Shaping a nanobody against a GyrI-like protein

How can a binder cover greasy side chains while satisfying the charges beside them? That is the problem posed by this GyrI-like small molecule binding domain-containing protein from Bacteroidaceae. Its site combines nonpolar strand residues with polar, often acidic loops. All structures and shifts in binding described here are computed, and no measurement confirms them.

Target sequence: MEGELKINGKDMYAEYGMFLTEKSQGDYFNLSELLKPSKMKPYTSVSFREENGEKLPEKLPEPKREARDFQLYVAIVGDTPELFSAKYAAVMQLLSSGWLNMDISLTGRTYKVYYQECTAYEPLTGTEDGEVICRMKLKFREPNPEF

Starting nanobody: QVQLVESGGGSVQAGGSLRLSCAASGNTYLIRIYGWFRQAPGKEREGVAALRNVGDRTYYADSVKGRFTVSLDNAKNTVYLQMNSLKPEDTALYYCAARDGLTSRGLLDPDKYDYWGQGTQVTVSA

This is the structural model for those sequences.
């Protein structure tokens, strides 16, 4: 739990009870999202109506990569509804604060991203006890992916 | 895939102590919940103790509260069951089990666990 996810130097589990998760054992969604290579920018080309295909330079220029989006499943745990609410609000404020440097132990890499949206929210606890747990799918944009 | 290997079973006189160990290996990334279960001859498998790694929460069957302690060594990926003040009715085959999941529901329900060890025998003589 601790050391699995750091954002801007903060251990997200120690600070806010937030950690990386999946829907079930054997899923590799987070790993797949992190390792999927970015799309290449298309080359500039010319297409003539009278000819098949397109025209490109004899030597292709150095290929450039698109920015990429990726999504991660996370969970947030609070011992009481009040503690959960405070942790949740603090996480959402951090995510909305601009540039995020995310250190992810699963890949051993740091990602410079900004937060875009939450694409799924799942409460995991009912009203039967004080503990509150949610699972979320968070979408980030990496403007300059390494691969 | 997760592999679980129990050790530490044996025979002891009533009032004695034993410590069971369960080493977990393989893809344990999502394993947040460990449980100890037992089955006496002719009886259903029953939950004894469970640990949820999120918040280090522990849960015990009423029959063992105050006598048994479950713990986890994260560095060794090993779960322990310390059994004190043992009684003849504690005699059973003890199983380590593991699952994913984040909530505290069904922690002593064997049907909620996906991975199981082969078991280690505990025998308590009068």
């Amino acid at each position: 739990m601790e050391g699995e996810l750091k954002i801007n130097g903060k251990d997200m589990y120690a600070e806010y009870g937030m950690f990386l998760t999946e829907k079930s054992q054997g899923d590799y969604f987070n790993l797949s999202e992190l390792l999927k290579p970015s799309k290449m920018k298309p080359y500039t080309s010319v297409s003539f109506r009278e000819e098949n295909g397109e025209k490109l330079p004899e030597k292709l220029p150095e290929p450039k990569r698109e920015a990429r989006d990726f999504q991660l499943y996370v969970a947030i745990v609070g011992d009481t509804p009040e503690l959960f609410s405070a942790k949740y609000a603090a996480v959402m404020q951090l995510l909305s604060s601009g540039w995020l440097n995310m250190d992810i132990s699963l890949t051993g890499r740091t990602y410079k991203v900004y937060y875009q949206e939450c694409t799924a929210y799942e409460p995991l606890t009912g009203t039967e006890d004080g503990e509150v747990i949610c699972r979320m799918k968070l979408k980030f944009r990496e403007p300059n992916p390494e691969f | 895939q997760v592999q679980l290997v129990e050790s530490g079973g044996g025979s002891v006189q009533a009032g004695g102590s034993l410590r069971l160990s369960c080493a977990a290996s393989g893809n344990t990334y999502l394993i947040r919940i460990y449980g100890w279960f037992r089955q006496a001859p002719g009886k259903e498998r029953e939950g004894v103790a469970a640990l949820r790694n999120v918040g280090d929460r522990t849960y015990y069957a009423d029959s063992v509260k105050g006598r048994f302690t479950v713990s986890l060594d994260n560095a060794k990926n090993t779960v322990y069951l310390q059994m004190n003040s043992l009684k003849p009715e504690d005699t059973a085959l003890y199983y380590c089990a593991a699952r994913d999941g984040l909530t505290s529901r069904g922690l002593l329900d064997p049907d909620k666990y996906d991975y199981w060890g082969q078991g280690t025998q505990v025998t308590v003589s009068a």

Numbering is sequential along each chain, without an antibody scheme. Residues belong to the binder unless assigned to the target. Each variant is built on and compared with the incumbent, the best design so far.

1. Problem: What does L30→N/G55→L/R105→Y do to the starting design? Solution: It brings a predicted gain and becomes the incumbent. In CDR1, N30 trades leucine's nonpolar contacts for hydrogen bonds to target T21 and the E22 backbone. In CDR2, L55 keeps glycine's backbone bond to target Y13 and adds contact with target V77, D79 and E131. Together these plausibly outweigh CDR3 position 105 losing its bonds to target L124 and E128.

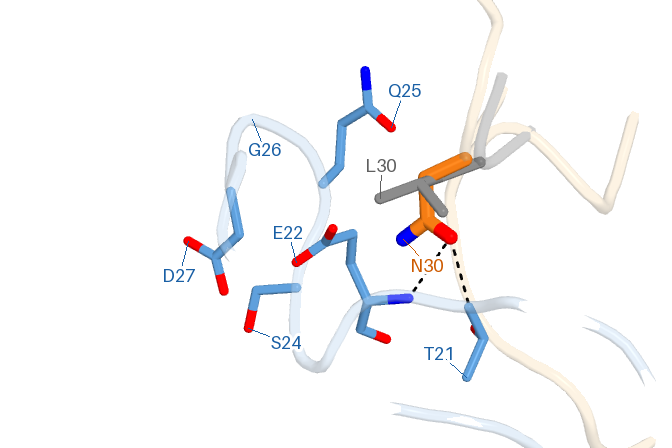
L30→N near target T21, E22 and Q25, with the old side chain gray, the new orange and the target blue. The close-ups each come from a single predicted structure, whose polar contacts are dashed; the text counts only contacts that most of the models share.

2. Problem: How does Y29→F/T103→V/Y115→F fare? Solution: A predicted loss leaves the incumbent in place. Without its hydroxyl, CDR1 residue 29 still meets target E22 but loses target L106, a possible cause. In CDR3, V103 and F115 retain their respective contacts with target L124 and Q25.

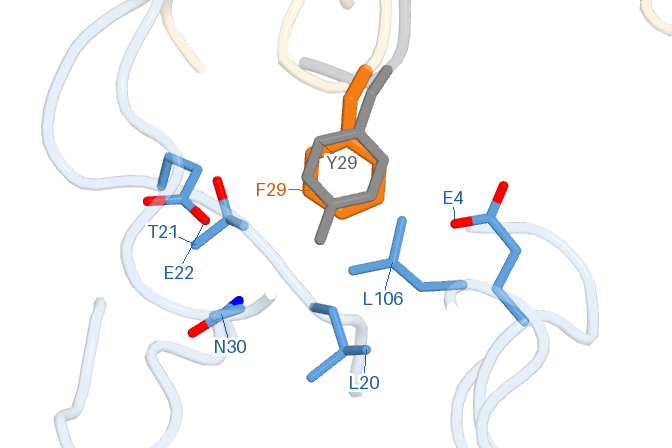
Y29→F beside target E22 and L106.

3. Problem: What follows from Y29→I/L102→R? Solution: The predicted loss is large, and no reliable pose emerges. Y29 gives up its ring, while CDR3's L102, which lay against target F19, L124 and I133, becomes charged. Burying arginine among those nonpolar groups is probably costly.

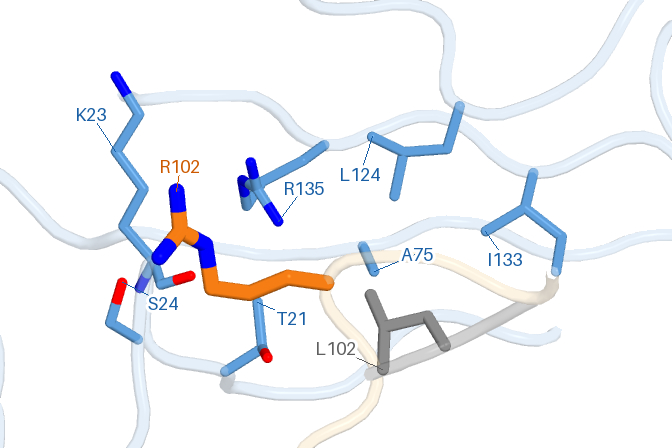
L102→R near target L124 and I133, overlaid on the earlier pose.

4. Problem: Where does N27→V/Y115→F lead? Solution: To a predicted gain, so both changes carry forward. CDR1's V27 gives up a hydrogen bond to target Y28, and F115 loses steady contact with target Q25. Meanwhile Y29 gains a hydrogen bond to target E22, so the benefit may be indirect.

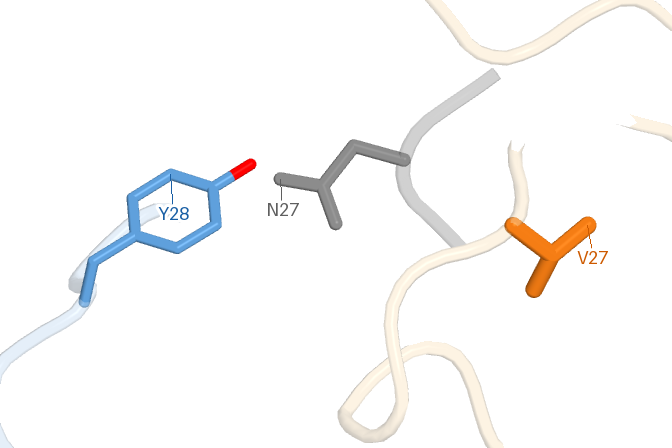
N27→V beside target Y28.

5. Problem: What is the effect of Y29→L/D100→E/Y105→R? Solution: The variant is dropped after a large predicted loss. L29 still touches target L20, T21 and E22, but lacks tyrosine's hydrogen bonds to target T21, E22 and N30 and its reach to target L106. Added contacts from CDR3's E100 to target S24 and the Q25 backbone apparently cannot compensate, and R105 finds no steady partner.

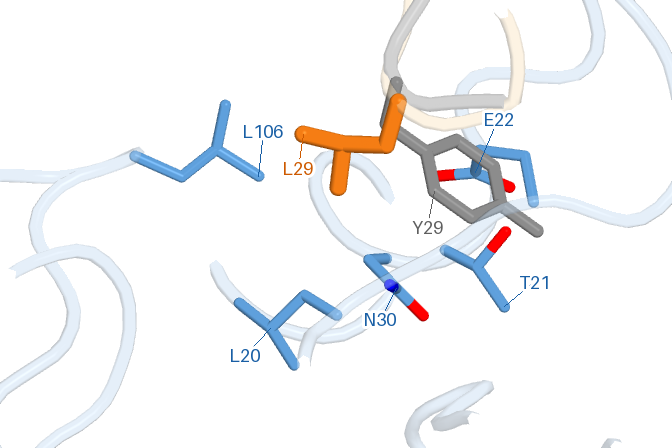
Y29→L near target T21, E22 and N30, with the old binder overlaid on the new pose.

6. Problem: How does N30→K/L55→N/L102→W compare? Solution: It shows a large predicted loss, with its placement unresolved. Lysine replaces N30 beside target E22, and position 55 turns polar next to target V77. Tryptophan may be too bulky for leucine's place among target F19, T21 and L124.

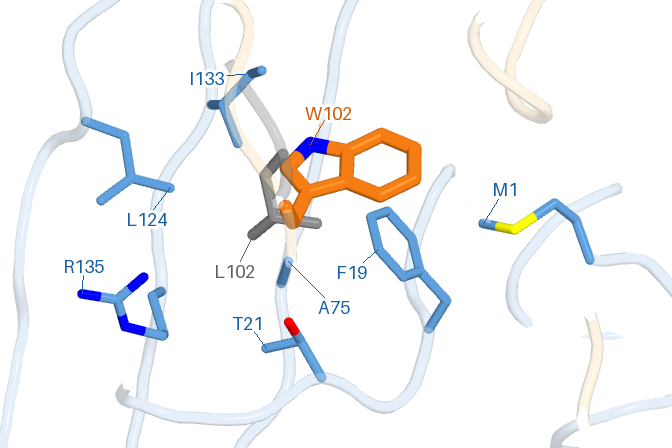
L102→W near target F19, T21 and L124, overlaid on the earlier pose.

7. Problem: What comes of L55→Y/R99→P/L102→P? Solution: A large predicted loss results, with no dependable pose. R99 only grazed target Q25, but two prolines could distort CDR3 and spoil its contact with target F19 and L124. Tyrosine might also crowd target V77 and D79.

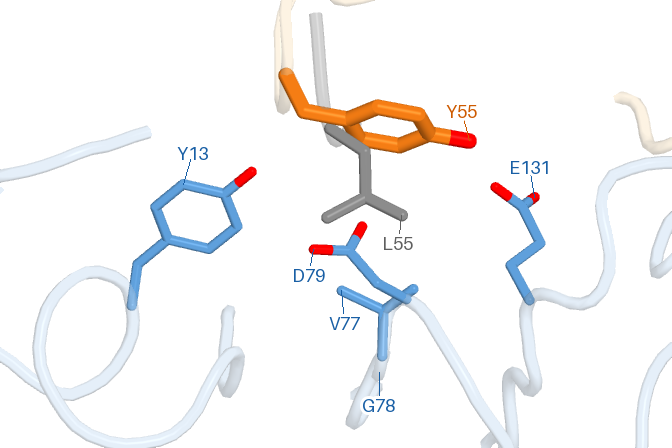
L55→Y near target V77 and D79, overlaid on the earlier pose.

8. Problem: What happens with T28→A/R32→F/D100→I? Solution: The predicted loss is large and the pose uncertain. T28 had little contact, and D100 rested against target Q25. CDR1's R32 formed a salt bridge with target E4 and a hydrogen bond to the target L20 backbone. Phenylalanine's side chain can supply neither, which likely matters.

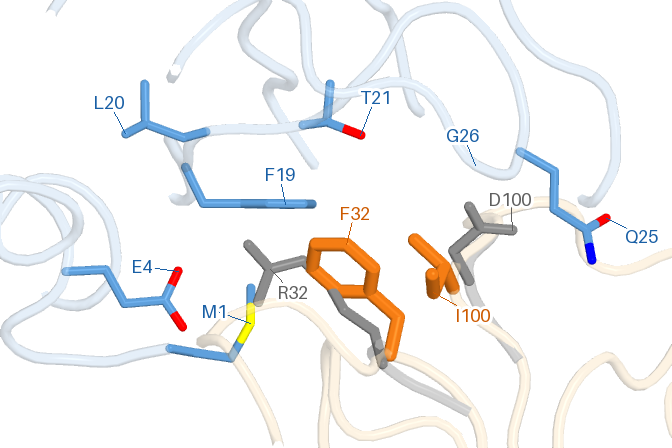
R32→F/D100→I near target E4, L20 and Q25, overlaid on the earlier pose.

9. Problem: How does N53→E/R57→L perform in CDR2? Solution: It suffers a large predicted loss and has no credible placement. N53 only brushed target M1 and Y13, whereas R57 paired with target D79 and E131. Removing a positive charge while adding a negative one probably suits this acidic surface poorly.

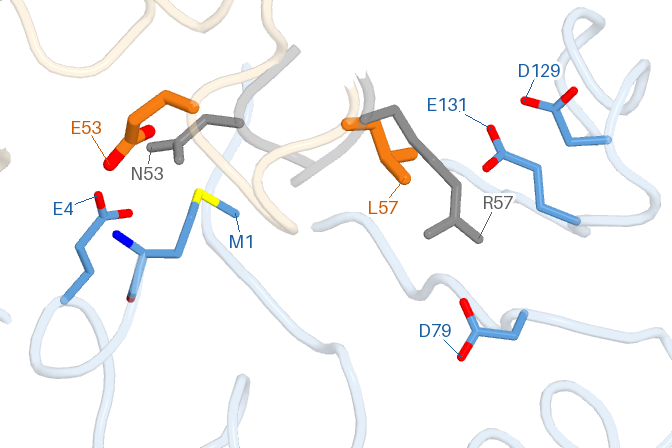
N53→E/R57→L near target M1, D79 and E131, overlaid on the earlier pose.

10. Problem: Which way does N53→H/L55→G/S104→G move the design? Solution: Toward a large predicted loss. H53 and V54 gain contact with target M1, and CDR3 position 104 still has no steady partner. G55 preserves the backbone bond to target Y13 but no longer covers target V77, D79 and E131, the likeliest cost.

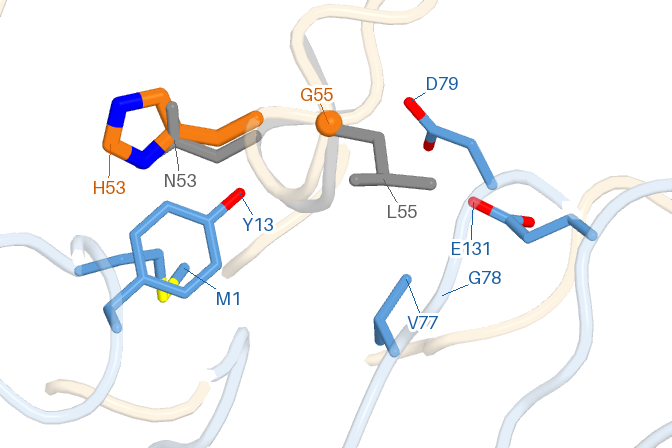
N53→H/L55→G near target M1, Y13 and V77.

11. Problem: What does N30→G/L55→D yield? Solution: A large predicted loss, without a trustworthy pose. Glycine removes the side chain that met target E22. Aspartate puts negative charge where leucine touched target D79 and E131, so repulsion is plausible.

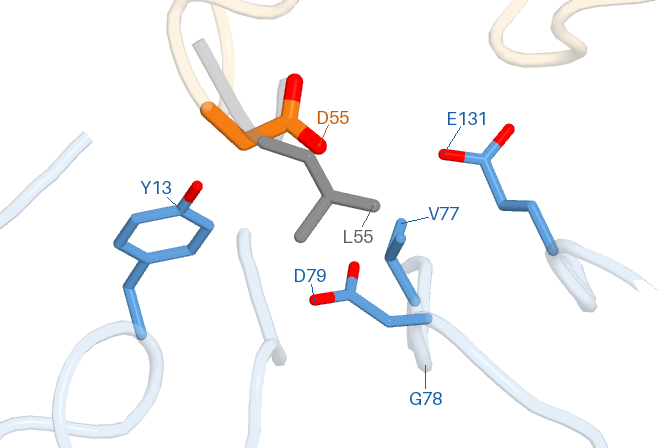
L55→D near target V77, D79 and E131.

12. Problem: What is the result of R52→S/N53→L/V54→L? Solution: This CDR2 variant takes a large predicted loss, and its pose is unclear. Serine cannot reproduce R52's salt bridge to target E131. Leucine may also fit target F19 and V77 differently from V54, though the effects cannot be separated.

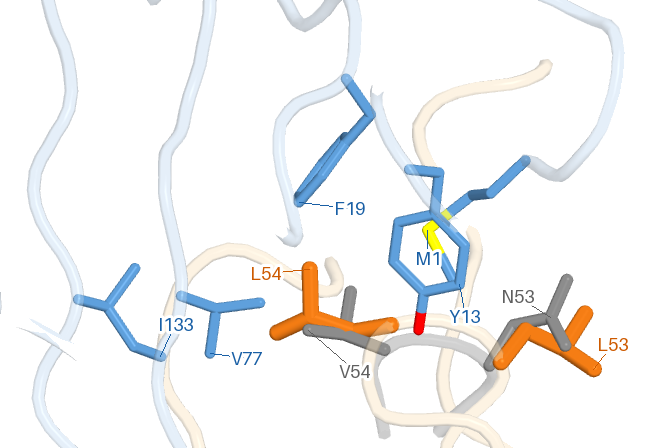
N53→L/V54→L near target M1, F19 and V77.

13. Problem: How does R32→W/L55→G/S104→W turn out? Solution: The predicted loss is large, and the binder shifts. W32 meets target Q25 instead of bonding to target E4 and L20, G55 only skims the surface, and W104 has no steady contact. Y29 loses its hydrogen bonds despite new CDR1 contacts elsewhere, suggesting that R32 or L55 helps hold the pose.

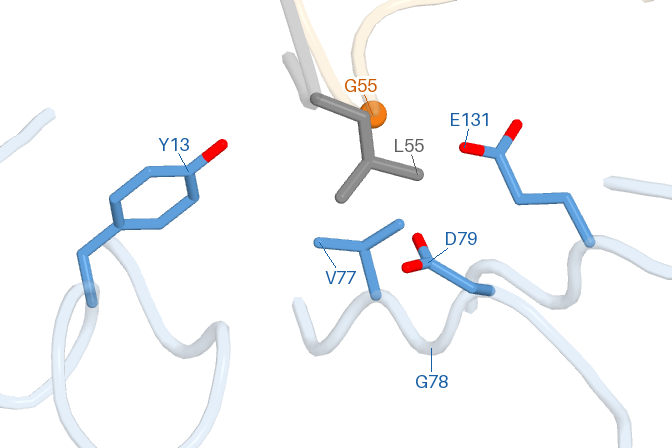
L55→G near target Y13, V77 and D79.

14. Problem: What about R32→P/R99→A/S104→T? Solution: There is a large predicted loss and no convincing pose. R99 and S104 had little or no target contact. Proline removes R32's pairing with target E4 and could bend CDR1, making it the leading suspect.

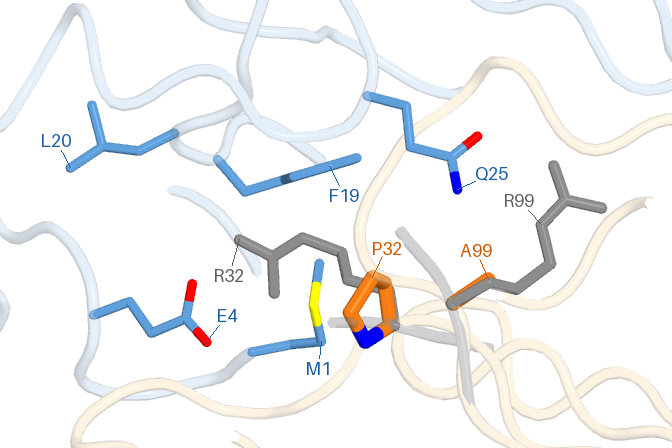
R32→P/R99→A near target E4, L20 and Q25, overlaid on the earlier pose.

15. Problem: What does N53→T/V54→I/S104→M deliver? Solution: A predicted gain makes it the incumbent. I54 keeps valine's contacts with target F19 and V77, and may fill that space better while retaining the same branching near the backbone. T53 still only brushes target M1 and Y13, and M104 grazes target E131, so the contacts do not settle the cause.

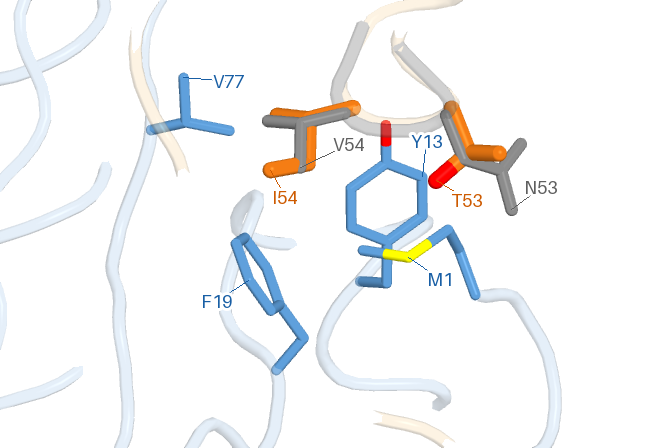
N53→T/V54→I near target Y13, F19 and V77.

16. Problem: What follows from V27→N/L55→G/M104→S? Solution: These reversions give a large predicted loss. N27 regains its hydrogen bond to target Y28, and S104 stays marginal. However, G55 loses contact with target V77 and D79, and Y29 releases target L20 and T21. The loss may reflect both weakened patches.

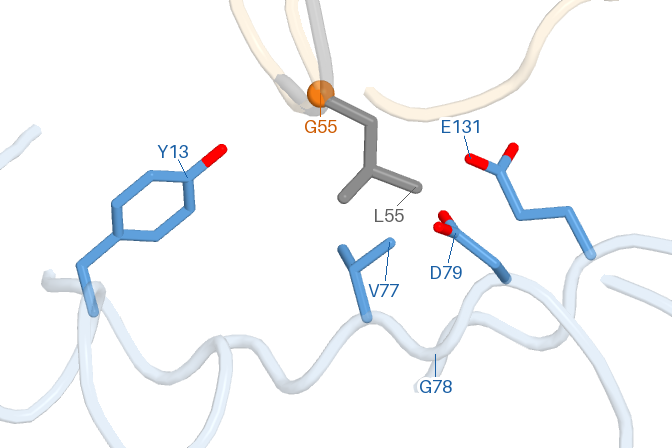
L55→G near target Y13, V77 and D79.

The best design is variant 15, which also carries the changes of variants 1 and 4. It shows a large predicted gain over the start and a confidently modelled interface.

Final nanobody: QVQLVESGGGSVQAGGSLRLSCAASGVTYNIRIYGWFRQAPGKEREGVAALRTILDRTYYADSVKGRFTVSLDNAKNTVYLQMNSLKPEDTALYYCAARDGLTMYGLLDPDKYDFWGQGTQVTVSA

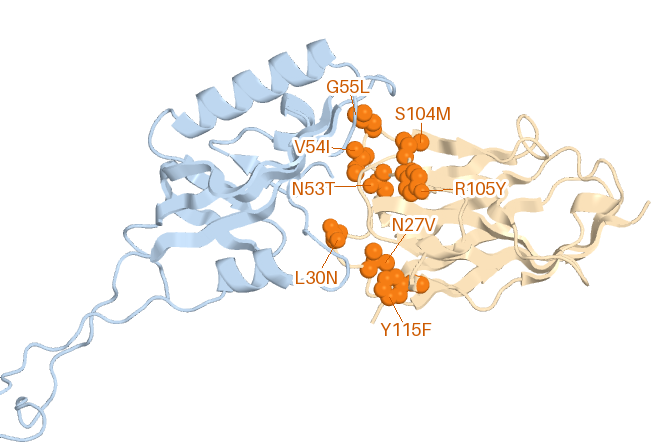
The final complex, with the target pale blue, the binder pale orange and changed side chains as orange spheres.

What does this target want? Because changes always came in groups, preferences at single positions are inferences. The predictions favor medium-sized aliphatic side chains over the nonpolar patch: I54 and L55 at target V77, and L102 at target F19 and L124. They favor arginines at 32, 52 and 57, facing target E4, E131 and D79 respectively. Along the target's T21 to Q25 loop, they favor hydrogen-bonding side chains, especially Y29 with its ring and hydroxyl, supported by N30 and D100. They argue against removing those arginines, replacing Y29, putting glycine, a polar group or an aromatic ring at 55, and placing charge, bulk or proline at 102.